The target is a lipoprotein.

Target sequence: MKKIDTFAPVALVALMLAGCSSAEKEAQLAQQYRHNESSLAAAQRNAAADCEQAQCDAAWAATKRYVEQHSDTPVTRADALAIETDVPYSSGKVAFSATRVAKPGGATLTLFAQCRGMYGTDNAKGSDYDECAEKILKTQNGYLTYLRSHASGQ

Starting binder: MEIKELIERYAKEFIEAGFNKQALEQMAELLESGKYEEAEAMLEAIKRRYRKFKEPERRERRRR

The two are predicted to dock like this:
């Protein structure tokens, strides 16, 4: 008398497929987060400009316009050393700041952001991380190109 | 008291307030390369925004 067993391979494959689908989605989201964080690191590095002394005032004026155009809040301070905007009022809103630091022969201009809702507790991804990251990446990666077009002193 | 200690002490609060982590990382790199004035300028700007972020309702300046 021969007993017919339900083959474990079929049941195991079905369970593996169901489990793999959930694990695959989680792995994909984690990889996307790591990619976005790496892109944000590059964007922050790209958001620094060195100006020669004769061009720094024009570059700084262009930086103020750029900050005004890309921030969800108005400029509240604009002097020779800093450009600041108001704090974001709601989640998903971004506010840029810029600093100007003198050095021999010119200055370094640096742009950086605050975006409400970008991160949660314990450095977790916030509810508006994707919207915040998109705005920051676009703005920071476009900064040097904008300066070349708008900071010729003309 | 030192800029590096301030960054490390408050990094969690700054990140939760929505400052991009990469600006904090860049400040640390600037300190390691001896570019103290650049790191100080960024930190002071972040501190000013963070103070304003922490006290929104007590300041009736922007009431609707």
């Amino acid at each position: 008398m021969k007993k017919i067993d339900t083959f474990a391979p079929v049941a195991l494959v079905a369970l593996m497929l169901a489990g793999c689908s959930s694990a695959e989605k989680e792995a994909q989201l984690a990889q996307q987060y790591r990619h976005n964080e790496s892109s944000l690191a590059a964007a922050q590095r790209n958001a620094a400009a060195d100006c020669e002394q004769a061009q720094c005032d024009a570059a700084w004026a262009a930086t103020k316009r750029y900050v005004e155009q890309h921030s969800d809040t108005p400029v509240t301070r604009a002097d020779a050393l800093a450009i600041e905007t108001d704090v974001p009022y709601s989640s998903g809103k971004v506010a840029f700041s810029a600093t100007r630091v003198a050095k021999p022969g010119g200055a370094t201009l640096t742009l950086f952001a605050q975006c409400r809702g970008m991160y949660g507790t314990d450095n977790a991804k916030g509810s508006d991380y994707d919207e915040c990251a998109e705005k920051i990446l676009k703005t920071q990666n476009g900064y040097l190109t904008y300066l070349r077009s708008h900071a010729s002193g003309q | 008291m030192e800029i590096k200690e301030l960054i490390e002490r408050y990094a969690k609060e700054f990140i939760e307030a929505g400052f991009n982590k990469q600006a904090l990382e860049q400040m640390a790199e600037l300190l390691e390369s001896g570019k103290y004035e650049e790191a100080e300028a960024m930190l002071e700007a972040i501190k000013r925004r963070y103070r304003k972020f922490k006290e929104p309702e007590r300041r009736e300046r922007r009431r609707r």

None of these binders has been made or assayed, so every structure and outcome is a computed prediction.

Problem: Binder P56, in helix 3, has no steady contact with the target. What does P56L do?

Solution: The predicted effect is positive, and this design becomes the incumbent, the best so far and the basis for the next step. L56 rests against target V87 and Y89, while binder E60 gains a salt bridge to target R116. Removing proline may also steady the helix.

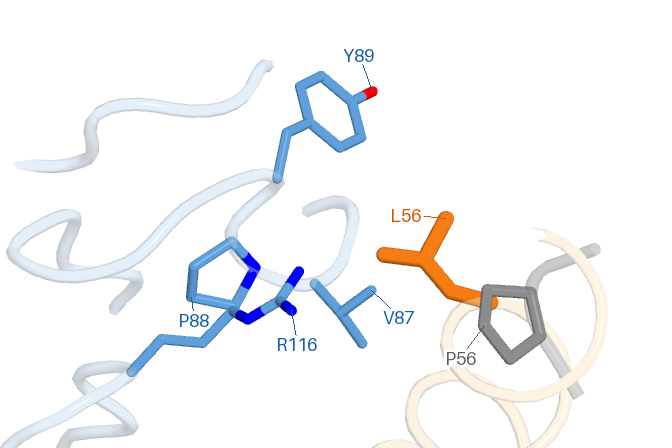
P56L beside target V87, Y89 and R116, with the old side chain gray, the new one orange and target residues blue. Throughout, dashed lines are the polar contacts of just the one model drawn; the text goes by what most predictions agree on, which may be fewer bonds.

Problem: Binder R49 hydrogen-bonds to target T85, D86, S97 and Q114, and L56 touches target V87 and Y89. What follows from R49D with L56Y?

Solution: The design is predicted to bind far more weakly, and the incumbent stays. D49 bonds only to target S97, although Y56 keeps the leucine's partners and adds target R116. Placing a negative charge near target E84 may be the trouble, but neither mutation is isolated.

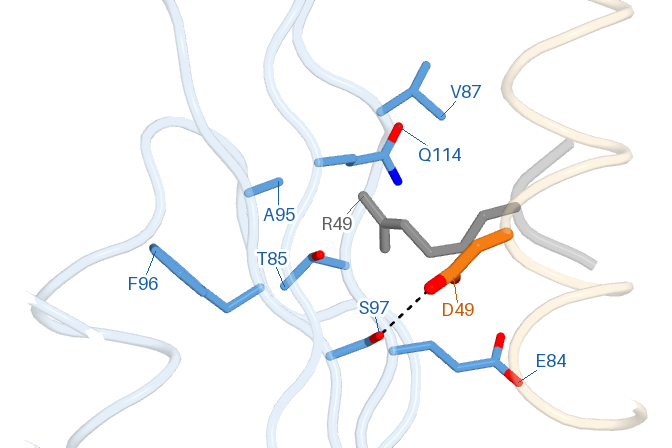
R49D among target E84, T85, S97 and Q114.

Problem: Binder K12, in helix 1, forms a salt bridge with target D122, and loop residue F19 lies against target Q114. How do K12A and F19L fare?

Solution: Their predicted effect is negative, so both are dropped. L19 still meets target Q114, but A12 holds no contact. The lost charge pair or the smaller loop side chain could be responsible.

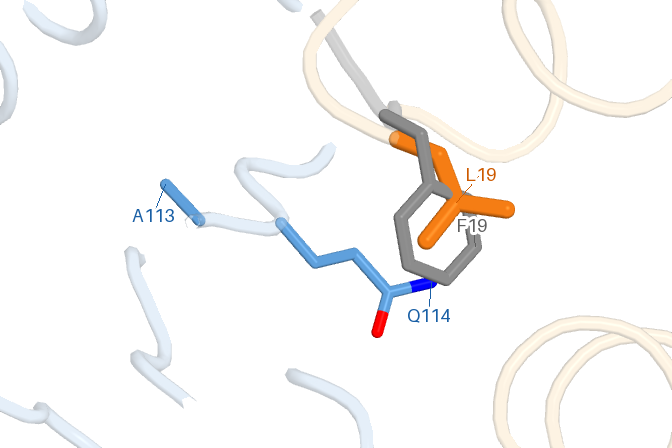
F19L beside target A113 and Q114.

Problem: Binder M42, in helix 3, sits on target strand residues T110 and F112. What about M42W?

Solution: Weaker binding is predicted, and methionine stays. W42 touches the same pair, but binder Q26 loses its hydrogen bonds to target Q44, and binder A41 leaves target T99. The bulky ring probably displaces its surroundings.

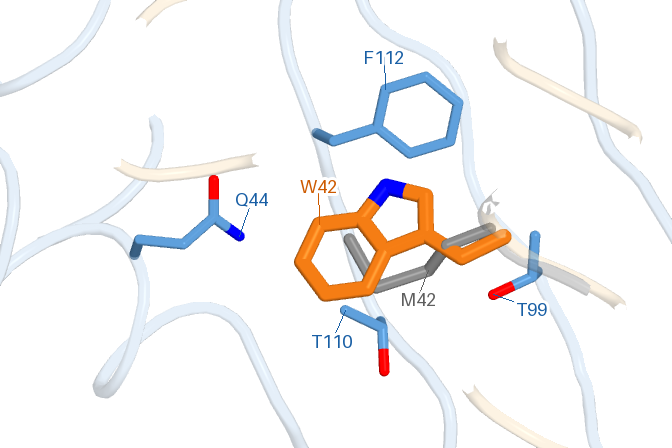
M42W with target Q44, T99, T110 and F112.

Problem: Binder loop residue N20 touches target M118; Q22, in helix 2, bonds to target E37 and contacts target L40, A41 and Q44. What do N20P and Q22A bring?

Solution: This design is predicted to bind more tightly and becomes the incumbent. P20 covers target A113 and M118, while A22 retains target L40 and A41. Proline may stiffen the loop, and alanine may suit that nonpolar patch, though their contributions cannot be separated.

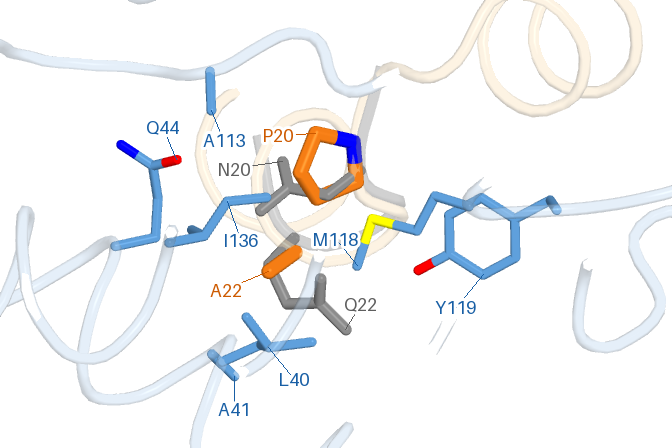
N20P and Q22A near target L40, A41, A113 and M118.

Problem: Binder R49 still bonds to target T85, D86, S97 and Q114. What happens with R49S?

Solution: Predicted binding is about the same, and arginine stays. Of those partners, S49 keeps only Q114. The network thus seems dispensable, suggesting that the earlier setback came from aspartate's charge or the accompanying tyrosine.

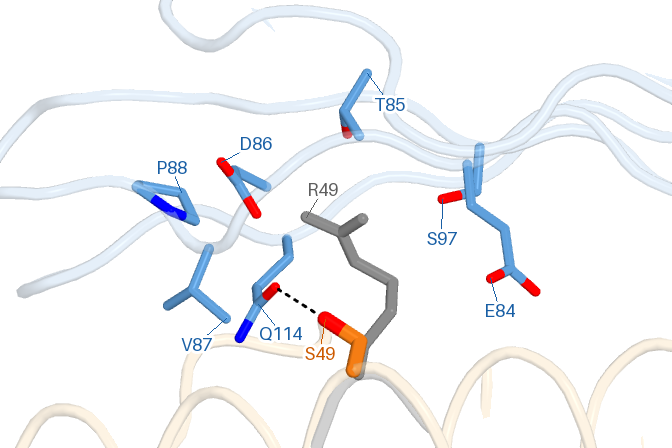
R49S among target T85, D86, S97 and Q114.

Problem: In binder helix 3, A45 touches target F112 and F53 touches target R116. Where do A45V and F53H lead?

Solution: The predicted effect is positive, and both enter the incumbent. V45 reaches target E84 as well as F112, H53 stays on target R116, and binder R49 gains a salt bridge to target E84. Valine plausibly fills spare room, although histidine may contribute too.

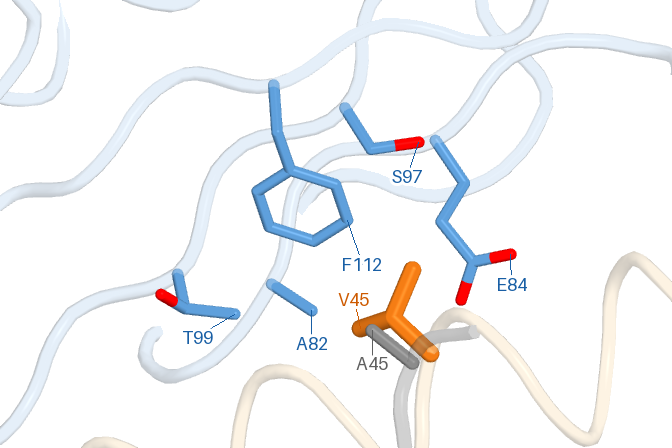
A45V beside target E84 and F112.

Problem: Binder K12 now contacts target N123, while R48, in helix 3, pairs with target E84 close to the positive target R77. What of K12G with R48H?

Solution: The predicted effect is neutral, so neither is kept. G12 preserves a backbone hydrogen bond to target N123, which needs no side chain. H48 hydrogen-bonds to target E84, perhaps giving up attraction and repulsion in similar measure.

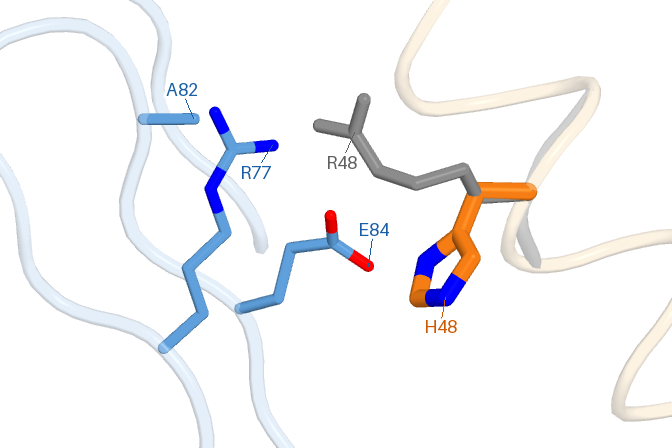
R48H near target R77 and E84.

Problem: Binder L56 leans on target Y89. How does L56Q compare?

Solution: Predicted binding hardly moves, and leucine remains. Q56 still meets target Y89 and adds a hydrogen bond to target R116. The position apparently accepts a polar, helix-friendly residue as readily as a nonpolar one.

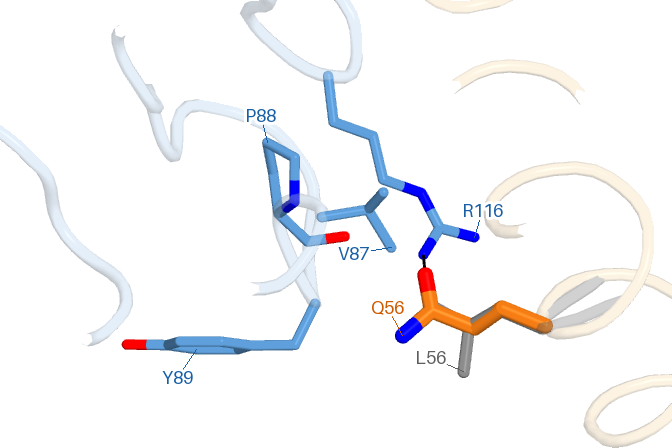
L56Q beside target Y89 and R116.

Problem: Binder I15, in helix 1, lies against target Y119 and N123, and A22 against target L40 and A41. What comes of I15R with A22W?

Solution: The variant is predicted to bind more weakly and is set aside. R15 keeps both partners and W22 adds target E37 and Q44, but binder K12, E16 and P20 lose contacts with target N123, D122 and A113, respectively. The larger side chains may unseat this region.

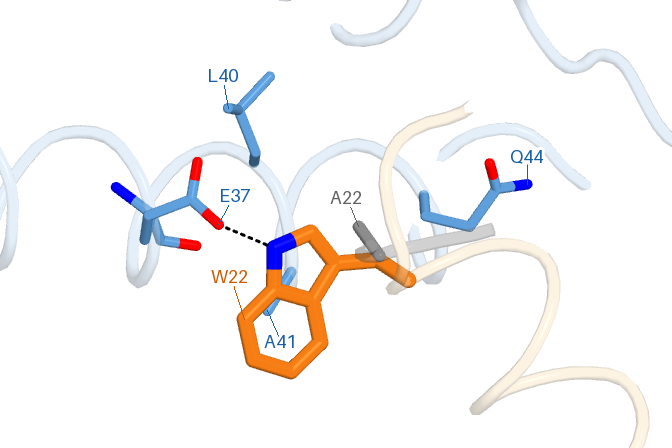
A22W with target E37, L40, A41 and Q44.

Problem: Binder E38, in helix 3, rests on target V101 and T108. What does E38I change?

Solution: Little changes in predicted binding, and the incumbent stands. I38 meets the same strand residues, which suggests that this contact does not depend on charge.

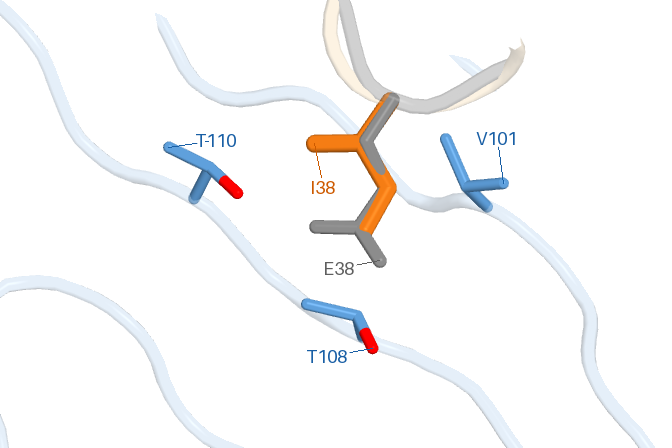
E38I beside target V101 and T108.

Problem: Binder M42 and I46 both touch target F112 from helix 3. What is the effect of M42I with I46A?

Solution: The predicted effect is negative, and neither is retained. I42 still reaches target F112, but A46 has no steady contact, and binder R49 loses its salt bridge to target E84. Thinner hydrophobic packing around the aromatic ring is a plausible cause.

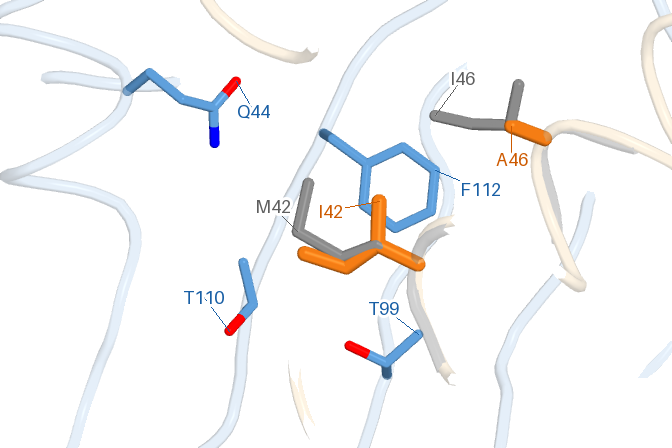
M42I and I46A near target T110 and F112.

Problem: Binder P20 contacts target A113 and M118, and binder A41, in helix 3, contacts target T99. How does a step to P20N and A41F turn out?

Solution: It is predicted to weaken binding, so the incumbent holds. N20 touches target M118 and Y119 but not A113, while F41 spreads over target L81, T99 and V101. A looser loop or crowding by phenylalanine could outweigh the added contacts.

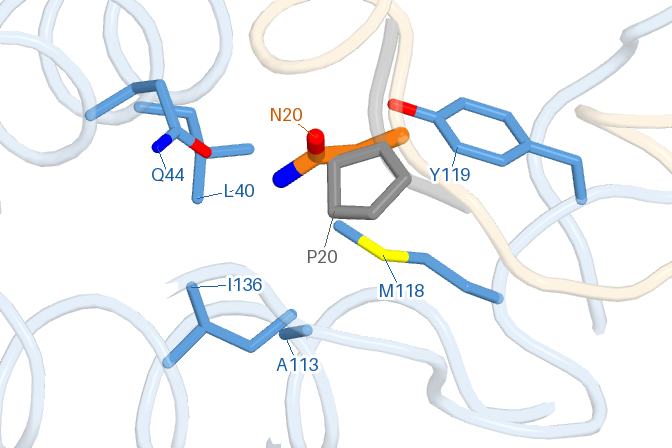
P20N among target A113, M118 and Y119.

Problem: Binder R48 still bridges to target E84 near target R77. What would R48Y do?

Solution: The prediction is essentially unchanged, and the mutation is not adopted. Y48 only grazes target E84. Relief from the nearby positive charge may offset the lost salt bridge.

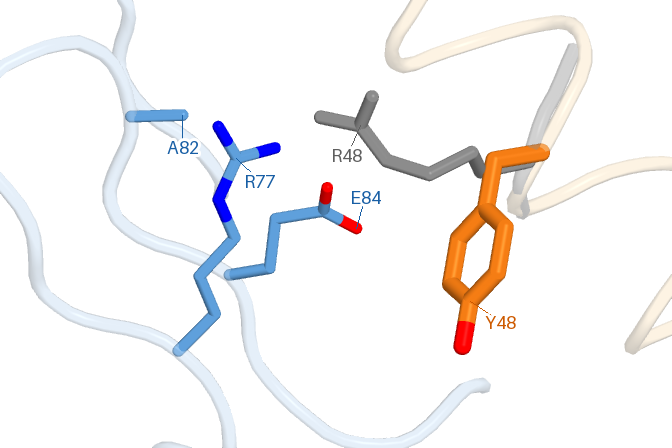
R48Y near target R77 and E84.

Problem: Binder Q26, in helix 2, touches target Q44, and M42 touches target F112. How about Q26Y with M42I?

Solution: The pair is predicted to bind about as tightly as the incumbent, which stays. Y26 adds target R45 and I42 adds target T110, while binder I46 slips off target F112. This hints that I46A caused the earlier loss, though perhaps not through that contact alone.

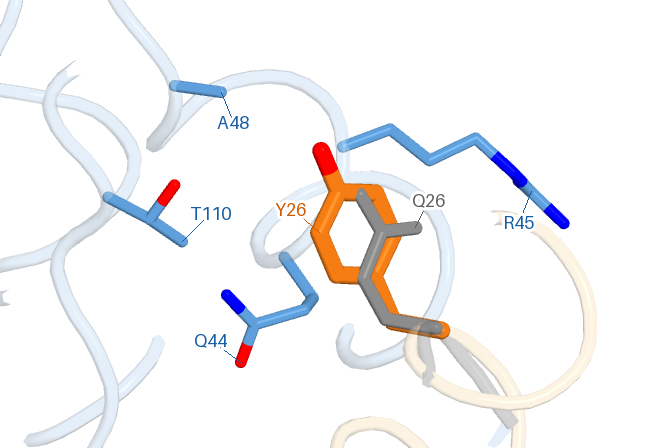
Q26Y beside target Q44 and R45.

Problem: Binder E37, in helix 3, brushes target V101 and A102, and R48 pairs with target E84. What results from E37W and R48E?

Solution: The predicted effect is neutral, and both are left behind. W37 merely skims target V101, and E48 has no lasting contact. Neither position appears to carry much of the interface.

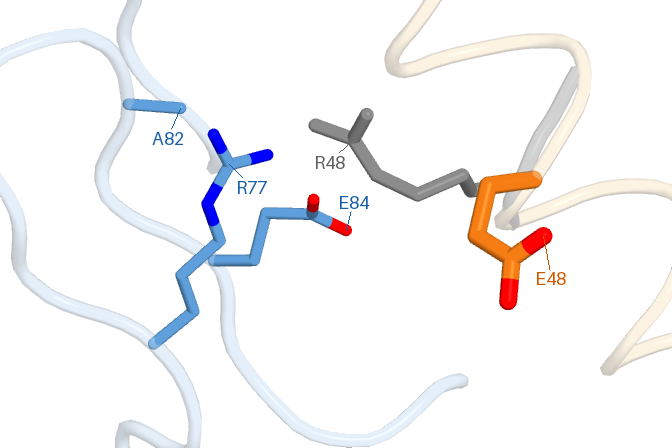
R48E near target R77 and E84.

Problem: Binder P20 sits on target A113 and M118, while K21, in helix 2, hydrogen-bonds to target Y33, Y119 and N123. What do P20M and K21L do?

Solution: The design is predicted to bind more weakly and is discarded. M20 reaches target L40, M118 and I136, but L21 makes only glancing contact with target E37 and Y119. Losing lysine's hydrogen bonds, proline's rigidity or both is the likely cost.

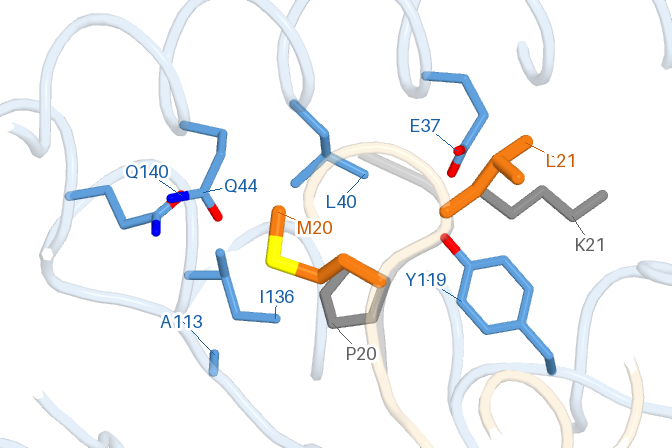
P20M and K21L among target E37, L40, Y119 and I136.

Problem: Binder R59, in helix 3, has no steady partner on the target. What does R59K do?

Solution: Predicted binding stays level, and the incumbent is unchanged. K59 also finds no partner, as might be expected of a similar side chain outside the interface.

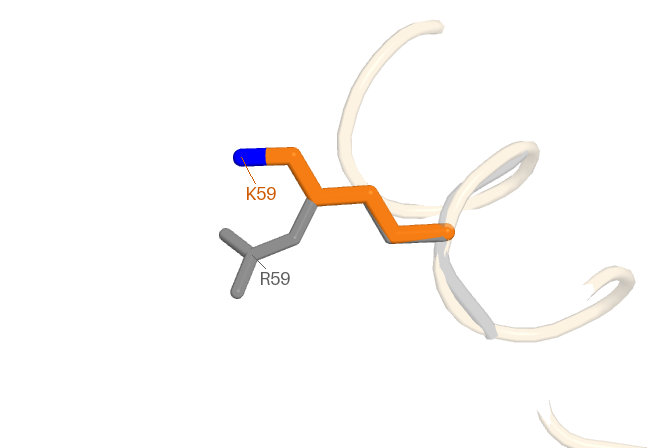
R59K, with no target residue close enough to be drawn.

The best design overall is this incumbent, carrying N20P, Q22A, A45V, F53H and P56L. It is predicted to bind far more tightly than the starting binder, and its interface is modelled with confidence.

Final binder: MEIKELIERYAKEFIEAGFPKAALEQMAELLESGKYEEAEAMLEVIKRRYRKHKELERRERRRR

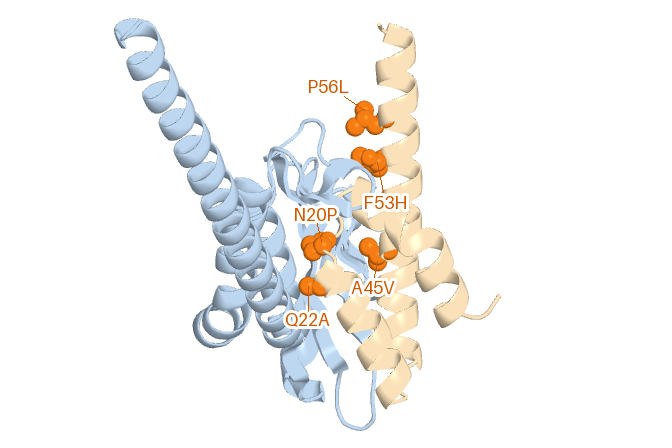
The final complex, with the target pale blue, the binder pale orange and the mutated side chains as orange spheres.

What, then, does this target want? Around the binder's loop, the predictions favor a compact fit, with backbone hydrogen bonds from binder A17 and G18 to target Q114 and C115. They prefer proline at 20 against target A113 and M118, lysine at 21 bonding to target Y33, Y119 and N123, and a small residue at 22 against target L40 and A41. These preferences all come from paired mutations.

Along binder helix 3, the predictions favor medium-sized nonpolar side chains at 42, 45 and 46 around target F112. Histidine at 53, against target R116, accompanies the favored valine at 45, and leucine or glutamine at 56 reaches target Y89 where proline does not. Binder positions 26, 37, 38, 48 and 59 tolerate the replacements tried, and 49 accepts serine.

The predictions argue against tryptophan at binder position 42 and, less certainly, against aspartate at 49, alanine at 46 and large aromatics at 22 or 41. A bigger side chain can touch more of the target and still lower predicted affinity, apparently by costing its neighbors their contacts.